The target was an Asp23/Gls24 family envelope stress response protein from Mycoplasmatota: MNWINVSYNSNQTYIVQESALLNAIELVISSAKNVIKSSVPKLEIDPDHSNLNILIEIKLKNITKEHDPYSIVKDLTFDIEESVRALIDKKPKNVQVILLDIY

The starting binder was a nanobody, numbered here sequentially along its chain: DVQLVESGGGLVQPGGSLRLSCAASGFDKYIRYMGWFRQAPGKEREFIGAISLLIGRIYYADSEQGRFTISRDNSKNTLYLQMNSLRPEDTAVYYCAKGFSSYEGFRRAERYDYWGQGTLVTVSS

A model of the two together, with the target as the first chain:
């Protein structure tokens, strides 16, 4: 089981388990309108347990001409970054979104 | 249907404090943010701050000076705006709003889909 170490004052730390990060990210994805998760998010936690890279694969559904797929992906990326920041008190190093299909 | 009702506005002297409430009813699982805006006479609606309903994180306008505090009572589905050290320049109609997402920013009024009718705050001797 992997984890992130978080410092929250001069002598205090807490641990965020990988499962907590996964749950937070999956909640963001499931709450996003027009987005379908295509696989379990991949988290690559640094060897020093300080931060991570995130890869997600999605499809967009019910897209009309009025929707901007780029904007939907940017909203998702922002929400994932903020969800992770709420847990580890810093932005993830990278959030990659792979758009597999639009229908 | 989502409805928002602001309350708590009124007349207050400079330096005073006031707490606004926004009672929300109805449900839309895709609504992600609740925010406070204000509109002074002759001006555009100005962002004050917002809370992410999913994450609970609170965001304030870049110009905010620590006088206003946003909080939420999840059990009552109510958003609060505590305003301290009020100045005549704070005189405005205050609105709460709910919106879906904000990659461009929950800071933009056009990104909100549901609005209350507003509550007037007058700061005057």
């Amino acid at each position: 089981m992997n984890w992130i170490n978080v410092s929250y004052n001069s002598n205090q730390t807490y641990i965020v388990q990988e499962s907590a990060l996964l749950n937070a990210i999956e909640l963001v994805i499931s709450s996003a309108k027009n987005v379908i998760k295509s696989s379990v998010p991949k988290l690559e936690i640094d060897p020093d347990h300080s931060n991570l890279n995130i890869l997600i694969e999605i499809k967009l559904k019910n897209i009309t001409k009025e929707h901007d797929p780029y904007s939907i992906v940017k909203d998702l990326t922002f929400d994932i970054e903020e969800s992770v920041r709420a847990l580890i008190d810093k932005k993830p190093k990278n959030v990659q979104v792979i758009l597999l299909d639009i229908y | 249907d989502v409805q928002l009702v602001e309350s708590g506005g009124g007349l207050v002297q400079p330096g005073g404090s006031l707490r606004l409430s926004c009672a929300a009813s109805g449900f839309d699982k895709y609504i992600r943010y609740m925010g406070w805006f204000r509109q002074a006479p002759g001006k555009e609606r100005e962002f004050i701050g917002a809370i992410s309903l999913l994450i609970g994180r609170i965001y304030y306008a870049d110009s905010e000076q620590g006088r206003f505090t946003i909080s939420r009572d999840n059990s009552k589905n109510t958003l609060y705006l505590q305003m301290n050290s009020l100045r005549p320049e704070d005189t405005a109609v205050y609105y709460c709003a709910k919106g879906f997402s904000s990659y461009e920013g929950f800071r933009r009024a056009e990104r909100y889909d549901y609005w209350g009718q507003g509550t007037l705050v007058t700061v005057s001797s």

The site was mostly helical. The binder's CDR1 lay against target S31 and loop residues A32 and K33, and also reached D79. CDR2 covered target L27, V28 and the area around E82, while CDR3 met K74, D75 and F78. All structures and effects here were model predictions, untested by experiment. Each mutant was built on and compared with the incumbent, the best design so far.

Let's talk about Y to H at position 59 with Y to N at position 103. The pair was predicted to hurt binding. Y59 had hydrogen-bonded to target E82, and Y103 had rested against K74 and D75. The mutant could not be placed reliably, perhaps because both replacements offered less packing surface.

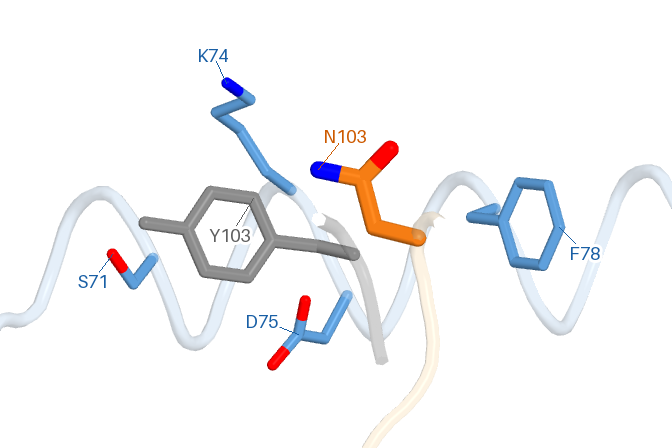
Y to N at position 103 near target K74 and D75, with the old side chain gray, the new one orange and target residues blue. Only one of the repeated predictions is pictured each time, with dashes for its possible hydrogen bonds; the text goes by what most predictions agree on, which may be fewer bonds.

R to K at position 57 with F to W at position 106 was evaluated next, and the computed call was unfavorable. R57 had formed a salt bridge with target E82, and F106 had touched F78. Although charge and aromatic character were preserved, no convincing complex emerged.

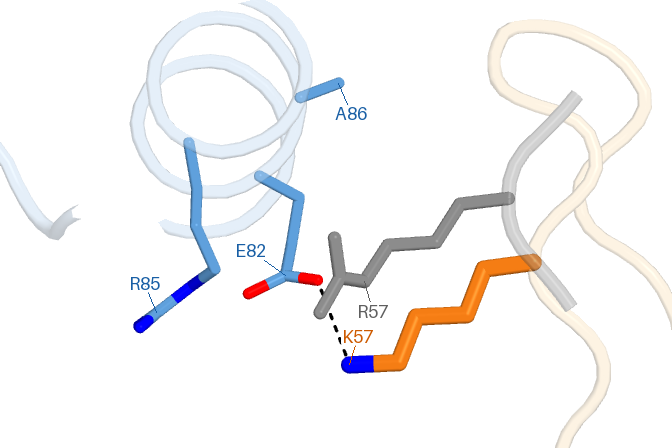
R to K at position 57, beside target E82, R85 and A86.

Once K to I at position 29 and Y to N at position 30 were introduced, the modelled interaction weakened. Binder K29 had only grazed target S31, whereas Y30 had covered S31, A32 and K33. That made the lost ring the likelier cause, though the new geometry was uncertain.

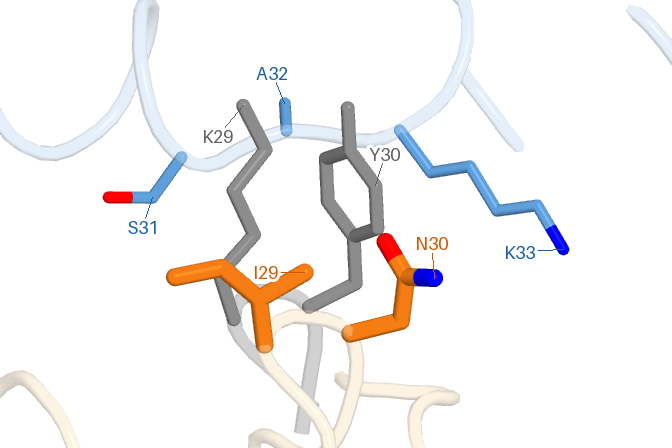
K to I at position 29 and Y to N at position 30, near target S31, A32 and K33.

Y to V at position 30, alone: a worse predicted binder. The model found no dependable placement, and valine may have been too short to span the target loop as tyrosine had.

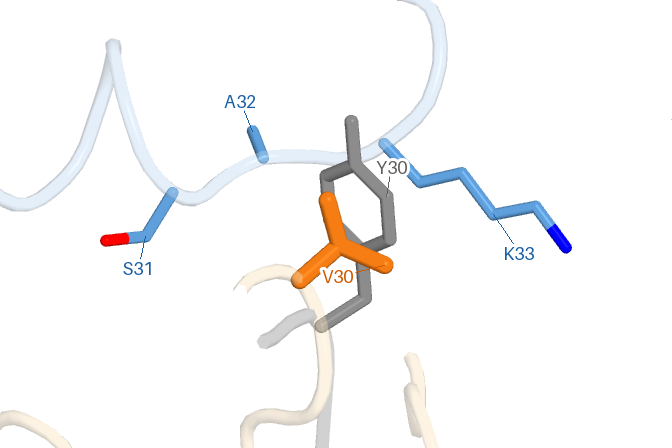
Y to V at position 30, facing target S31, A32 and K33.

In our computational screen, S to K at position 102 was predicted to weaken binding. S102 had hydrogen-bonded to target D75 through its backbone. Lysine might seem suited to an acidic neighbor, but the mutant had no clear binding mode, possibly for lack of room.

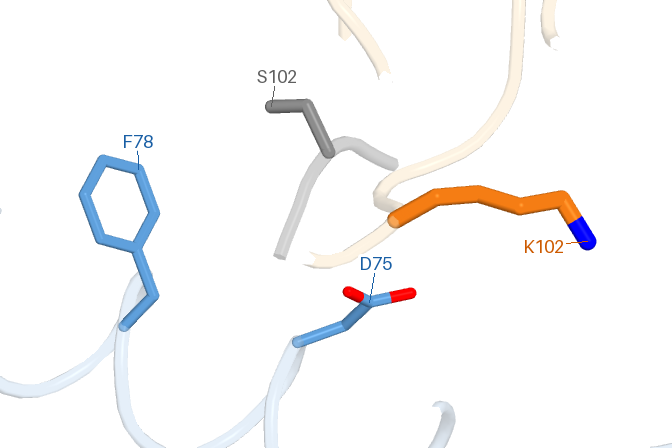
S to K at position 102, near target D75 and F78.

Let's turn to R to L at position 57 with R to H at position 111. They were predicted to help binding, and both entered the incumbent. R57 had paired with target E82 but also sat near the positively charged R85. L57 instead nestled against E82 and A86, and binder I55 gained contact with D79. Relief of repulsion may have outweighed the lost salt bridge. Position 111 made no steady contact before or after, so its share was unknown.

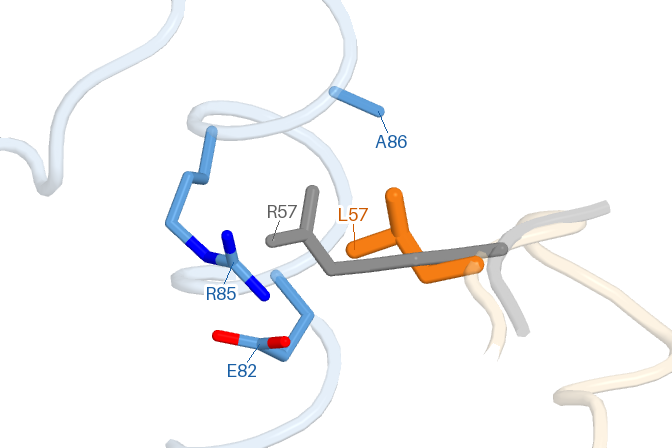
R to L at position 57, beside target E82, R85 and A86.

For L to K at position 57 with S to V at position 102, the computed call was strongly unfavorable. Lysine returned a positive charge to the position near target R85, and valine added a branch where serine had brushed D75. Either could explain why the model settled on no arrangement.

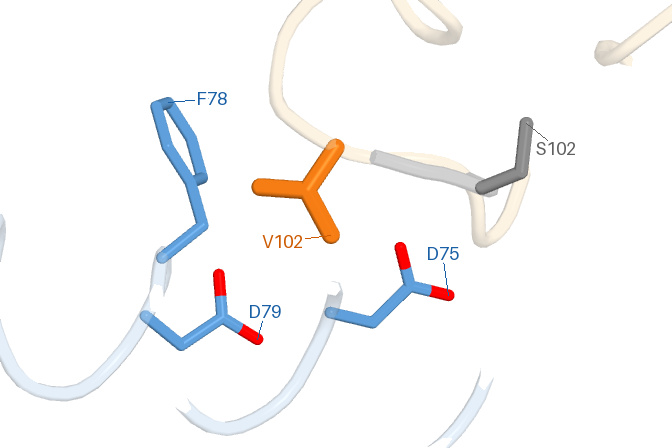
S to V at position 102, laid onto the earlier design's pose near target D75, F78 and D79.

Once L to V at position 57 and S to D at position 102 went in, the predicted interaction weakened sharply. No trustworthy structure resulted, but valine may have fallen short of target E82 and A86, and aspartate may have repelled D75.

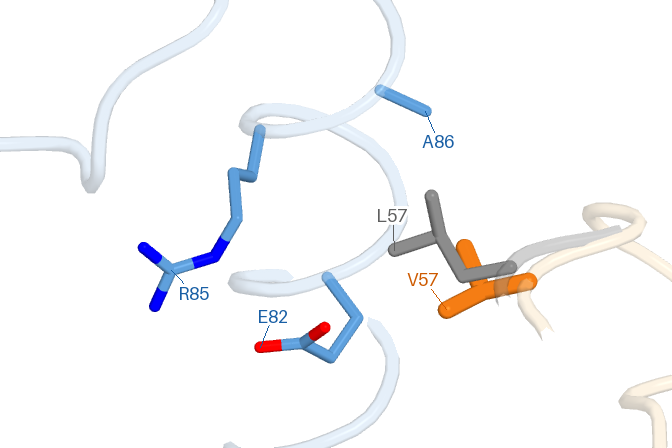
L to V at position 57, facing target E82, R85 and A86.

L to R at position 57 with Y to D at position 103: a far worse predicted binder, with no reliable placement. Y103 had leaned on target K74 and F78. Swapping that ring for an acid near D75 plausibly compounded the return of arginine near R85.

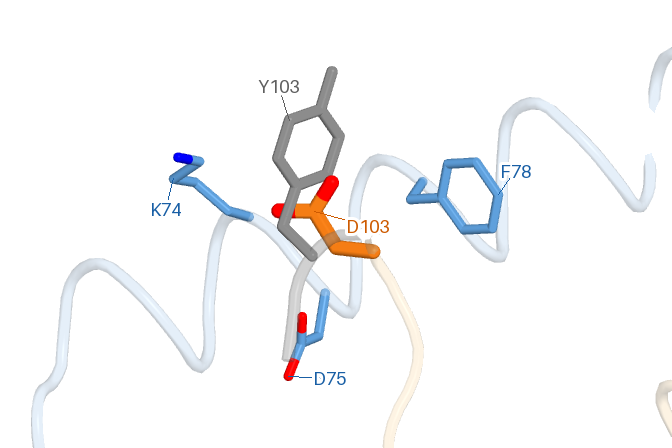
Y to D at position 103, near target K74, D75 and F78.

In our screen, I to L at position 55 with L to Y at position 57 was predicted to weaken binding greatly. These CDR2 neighbors had fitted along the target helix from D79 to A86. Reshaping both may have spoiled that fit, although the mutant's contacts could not be established.

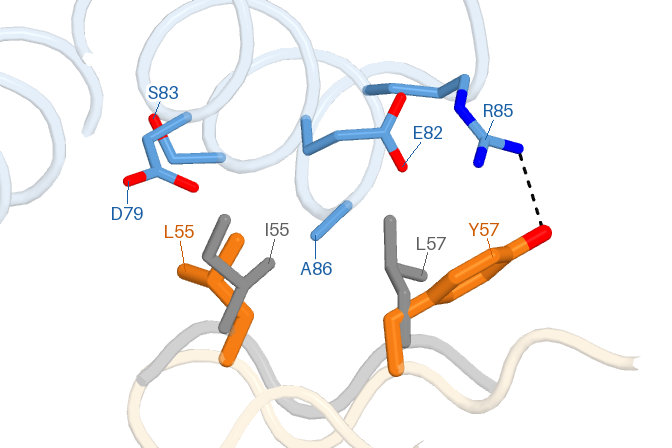
I to L at position 55 and L to Y at position 57, along target D79, E82, S83 and A86.

Let's talk about L to I at position 54. It hurt binding in the model. I54 kept target L27 and S31 but lost V28, suggesting that the position of the branch mattered. New contacts from binder R32 to target A32, and from binder Y59 to F78, did not compensate.

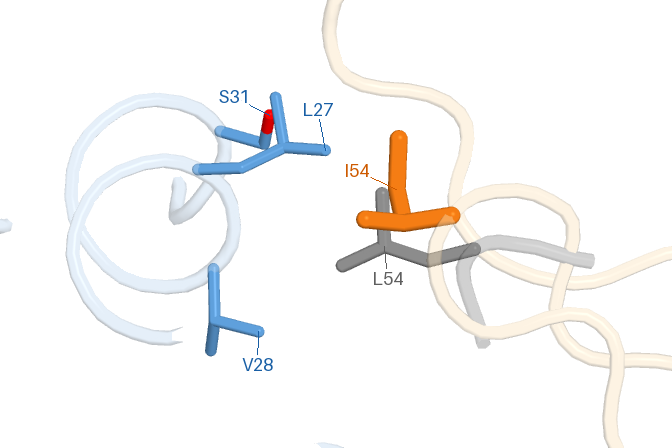
L to I at position 54, beside target L27, V28 and S31.

I to V at position 55 was evaluated, and the prediction was unfavorable. Isoleucine had reached target D79, E82 and S83, while valine, one carbon smaller, kept only S83. Binder L57 also lost A86, so the shortfall apparently spread along the helix.

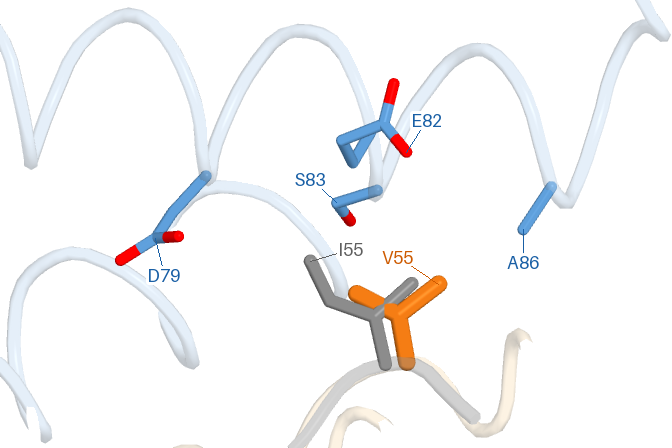
I to V at position 55, facing target D79, E82, S83 and A86.

Once R to E at position 32 and S to N at position 102 were introduced, the computed interaction weakened. Binder R32 had hydrogen-bonded to the backbone of target S31. Glutamate could not donate that bond and may have repelled D79, but the uncertain structure left either edit open to blame.

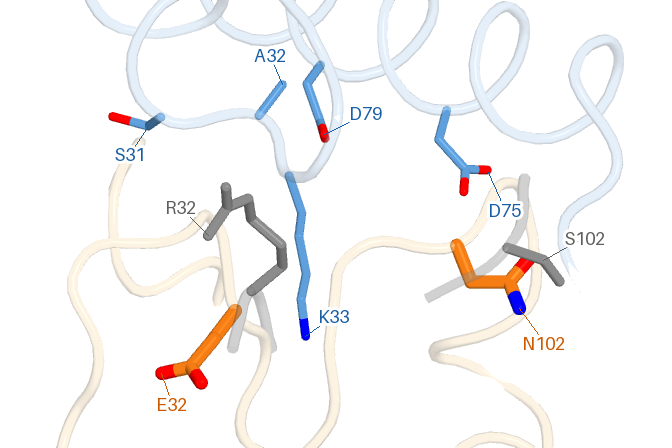
R to E at position 32 and S to N at position 102, near target S31, D75 and D79.

K to L at position 29 with E to Y at position 104: a much worse binder by prediction, with no settled orientation. K29 had only skimmed target S31, and E104 had no steady partner, so the contacts did not explain this result.

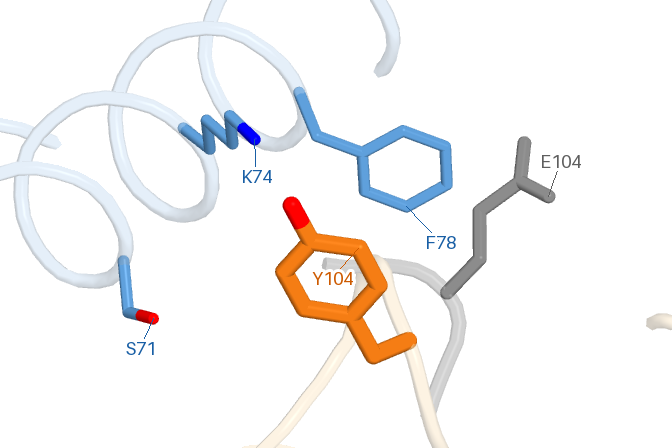
E to Y at position 104, laid onto the earlier design's pose near target S71, K74 and F78.

In our screen, R to K at position 32 was predicted to strengthen binding, and this mutant became the incumbent. In place of arginine's contacts with target S31, lysine formed a salt bridge with D79, apparently a better use of the same charge. Binder S102 drew closer to D75, while L54 lost S31.

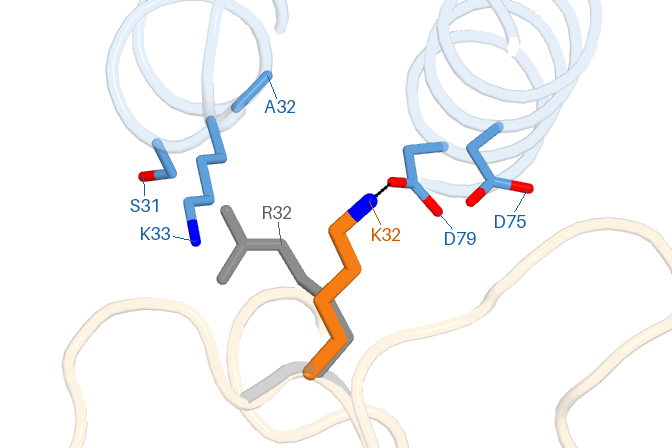
R to K at position 32, near target S31, D75 and D79.

Let's consider Y to H at position 30 with K to R at position 32. Together they were predicted to hurt binding badly. The edits shrank the ring lying against target K33 and removed the lysine paired with D79. Both may have loosened CDR1, though the model offered no firm structure.

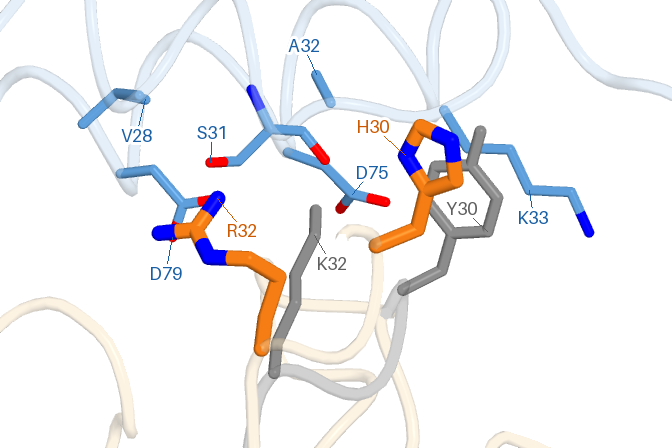
Y to H at position 30 and K to R at position 32, near target S31, K33 and D79.

For Y to D at position 30 with S to N at position 102, the computed call was heavily unfavorable. Binder Y30 had touched target K33, and S102 by now hydrogen-bonded to D75 and D79 and lay against F78. The new complex was unresolved, but a missing ring and crowding at 102 were both plausible causes.

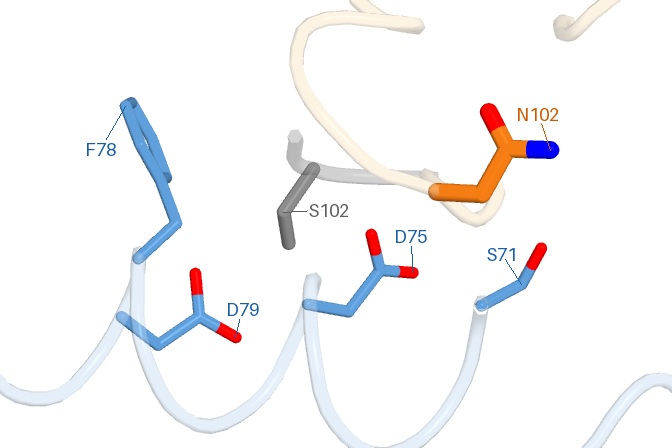
S to N at position 102, laid onto the earlier design's pose near target D75, F78 and D79.

Once I to Y at position 55 and F to L at position 106 were introduced, the predicted interaction strengthened, and both were kept. Y55 retained isoleucine's packing against target D79, E82 and S83 and added a hydrogen bond to D79. L106 still met F78, while binder L54 traded L27 and V28 for S31. The added bond was an attractive explanation, but neither edit was tried alone.

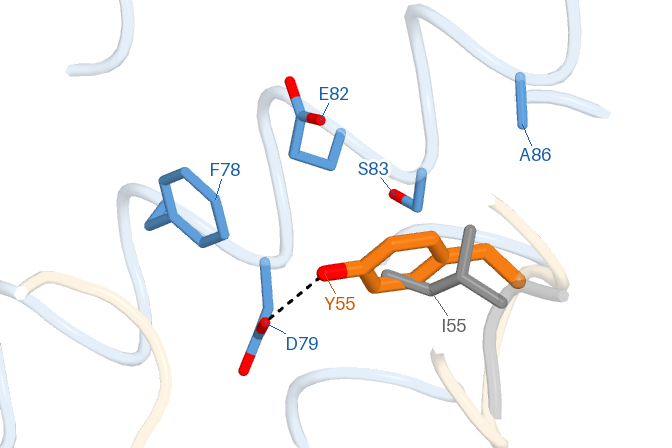
I to Y at position 55, beside target D79, E82 and S83.

That mutant was the best overall, ranking far above the start, with a moderately confident predicted interface. It carried K32, Y55, L57, L106 and H111: DVQLVESGGGLVQPGGSLRLSCAASGFDKYIKYMGWFRQAPGKEREFIGAISLLYGLIYYADSEQGRFTISRDNSKNTLYLQMNSLRPEDTAVYYCAKGFSSYEGLRRAEHYDYWGQGTLVTVSS

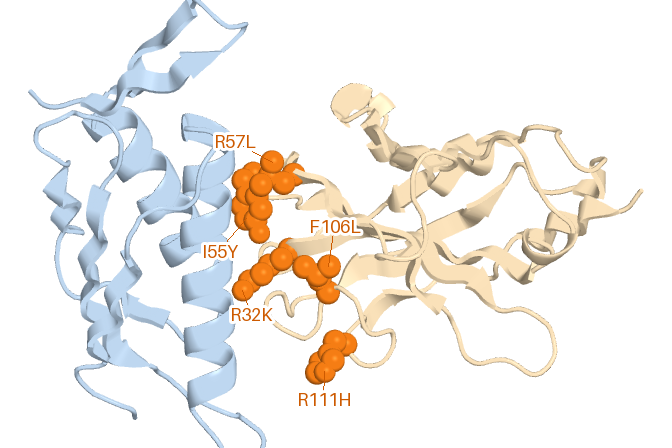
The whole final complex, with the target pale blue, the binder pale orange and side chains that differ from the start as orange spheres.

So what did this target want? The predictions favored surrounding its D79 with partners: a lysine at binder position 32 and hydrogen bonds from Y33, Y55 and S102. Along the same helix, they favored enough bulk at 55 to span D79 to S83, an uncharged leucine at 57 near R85, and Y59 bonded to E82. In CDR3, small serines at 101 and 102 engaged target D75, while Y103 and a hydrophobic residue at 106 covered F78. Around target S31, the preference was for tyrosine at binder position 30 and leucine at 54.

The clearest things to avoid, each predicted from a single edit, were valine at 30 or 55, isoleucine at 54 and lysine at 102. Paired edits argued more tentatively against any other replacement tried for Y30, S102 or Y103, against positive charge at 57, and against acids facing the target's D75 and D79.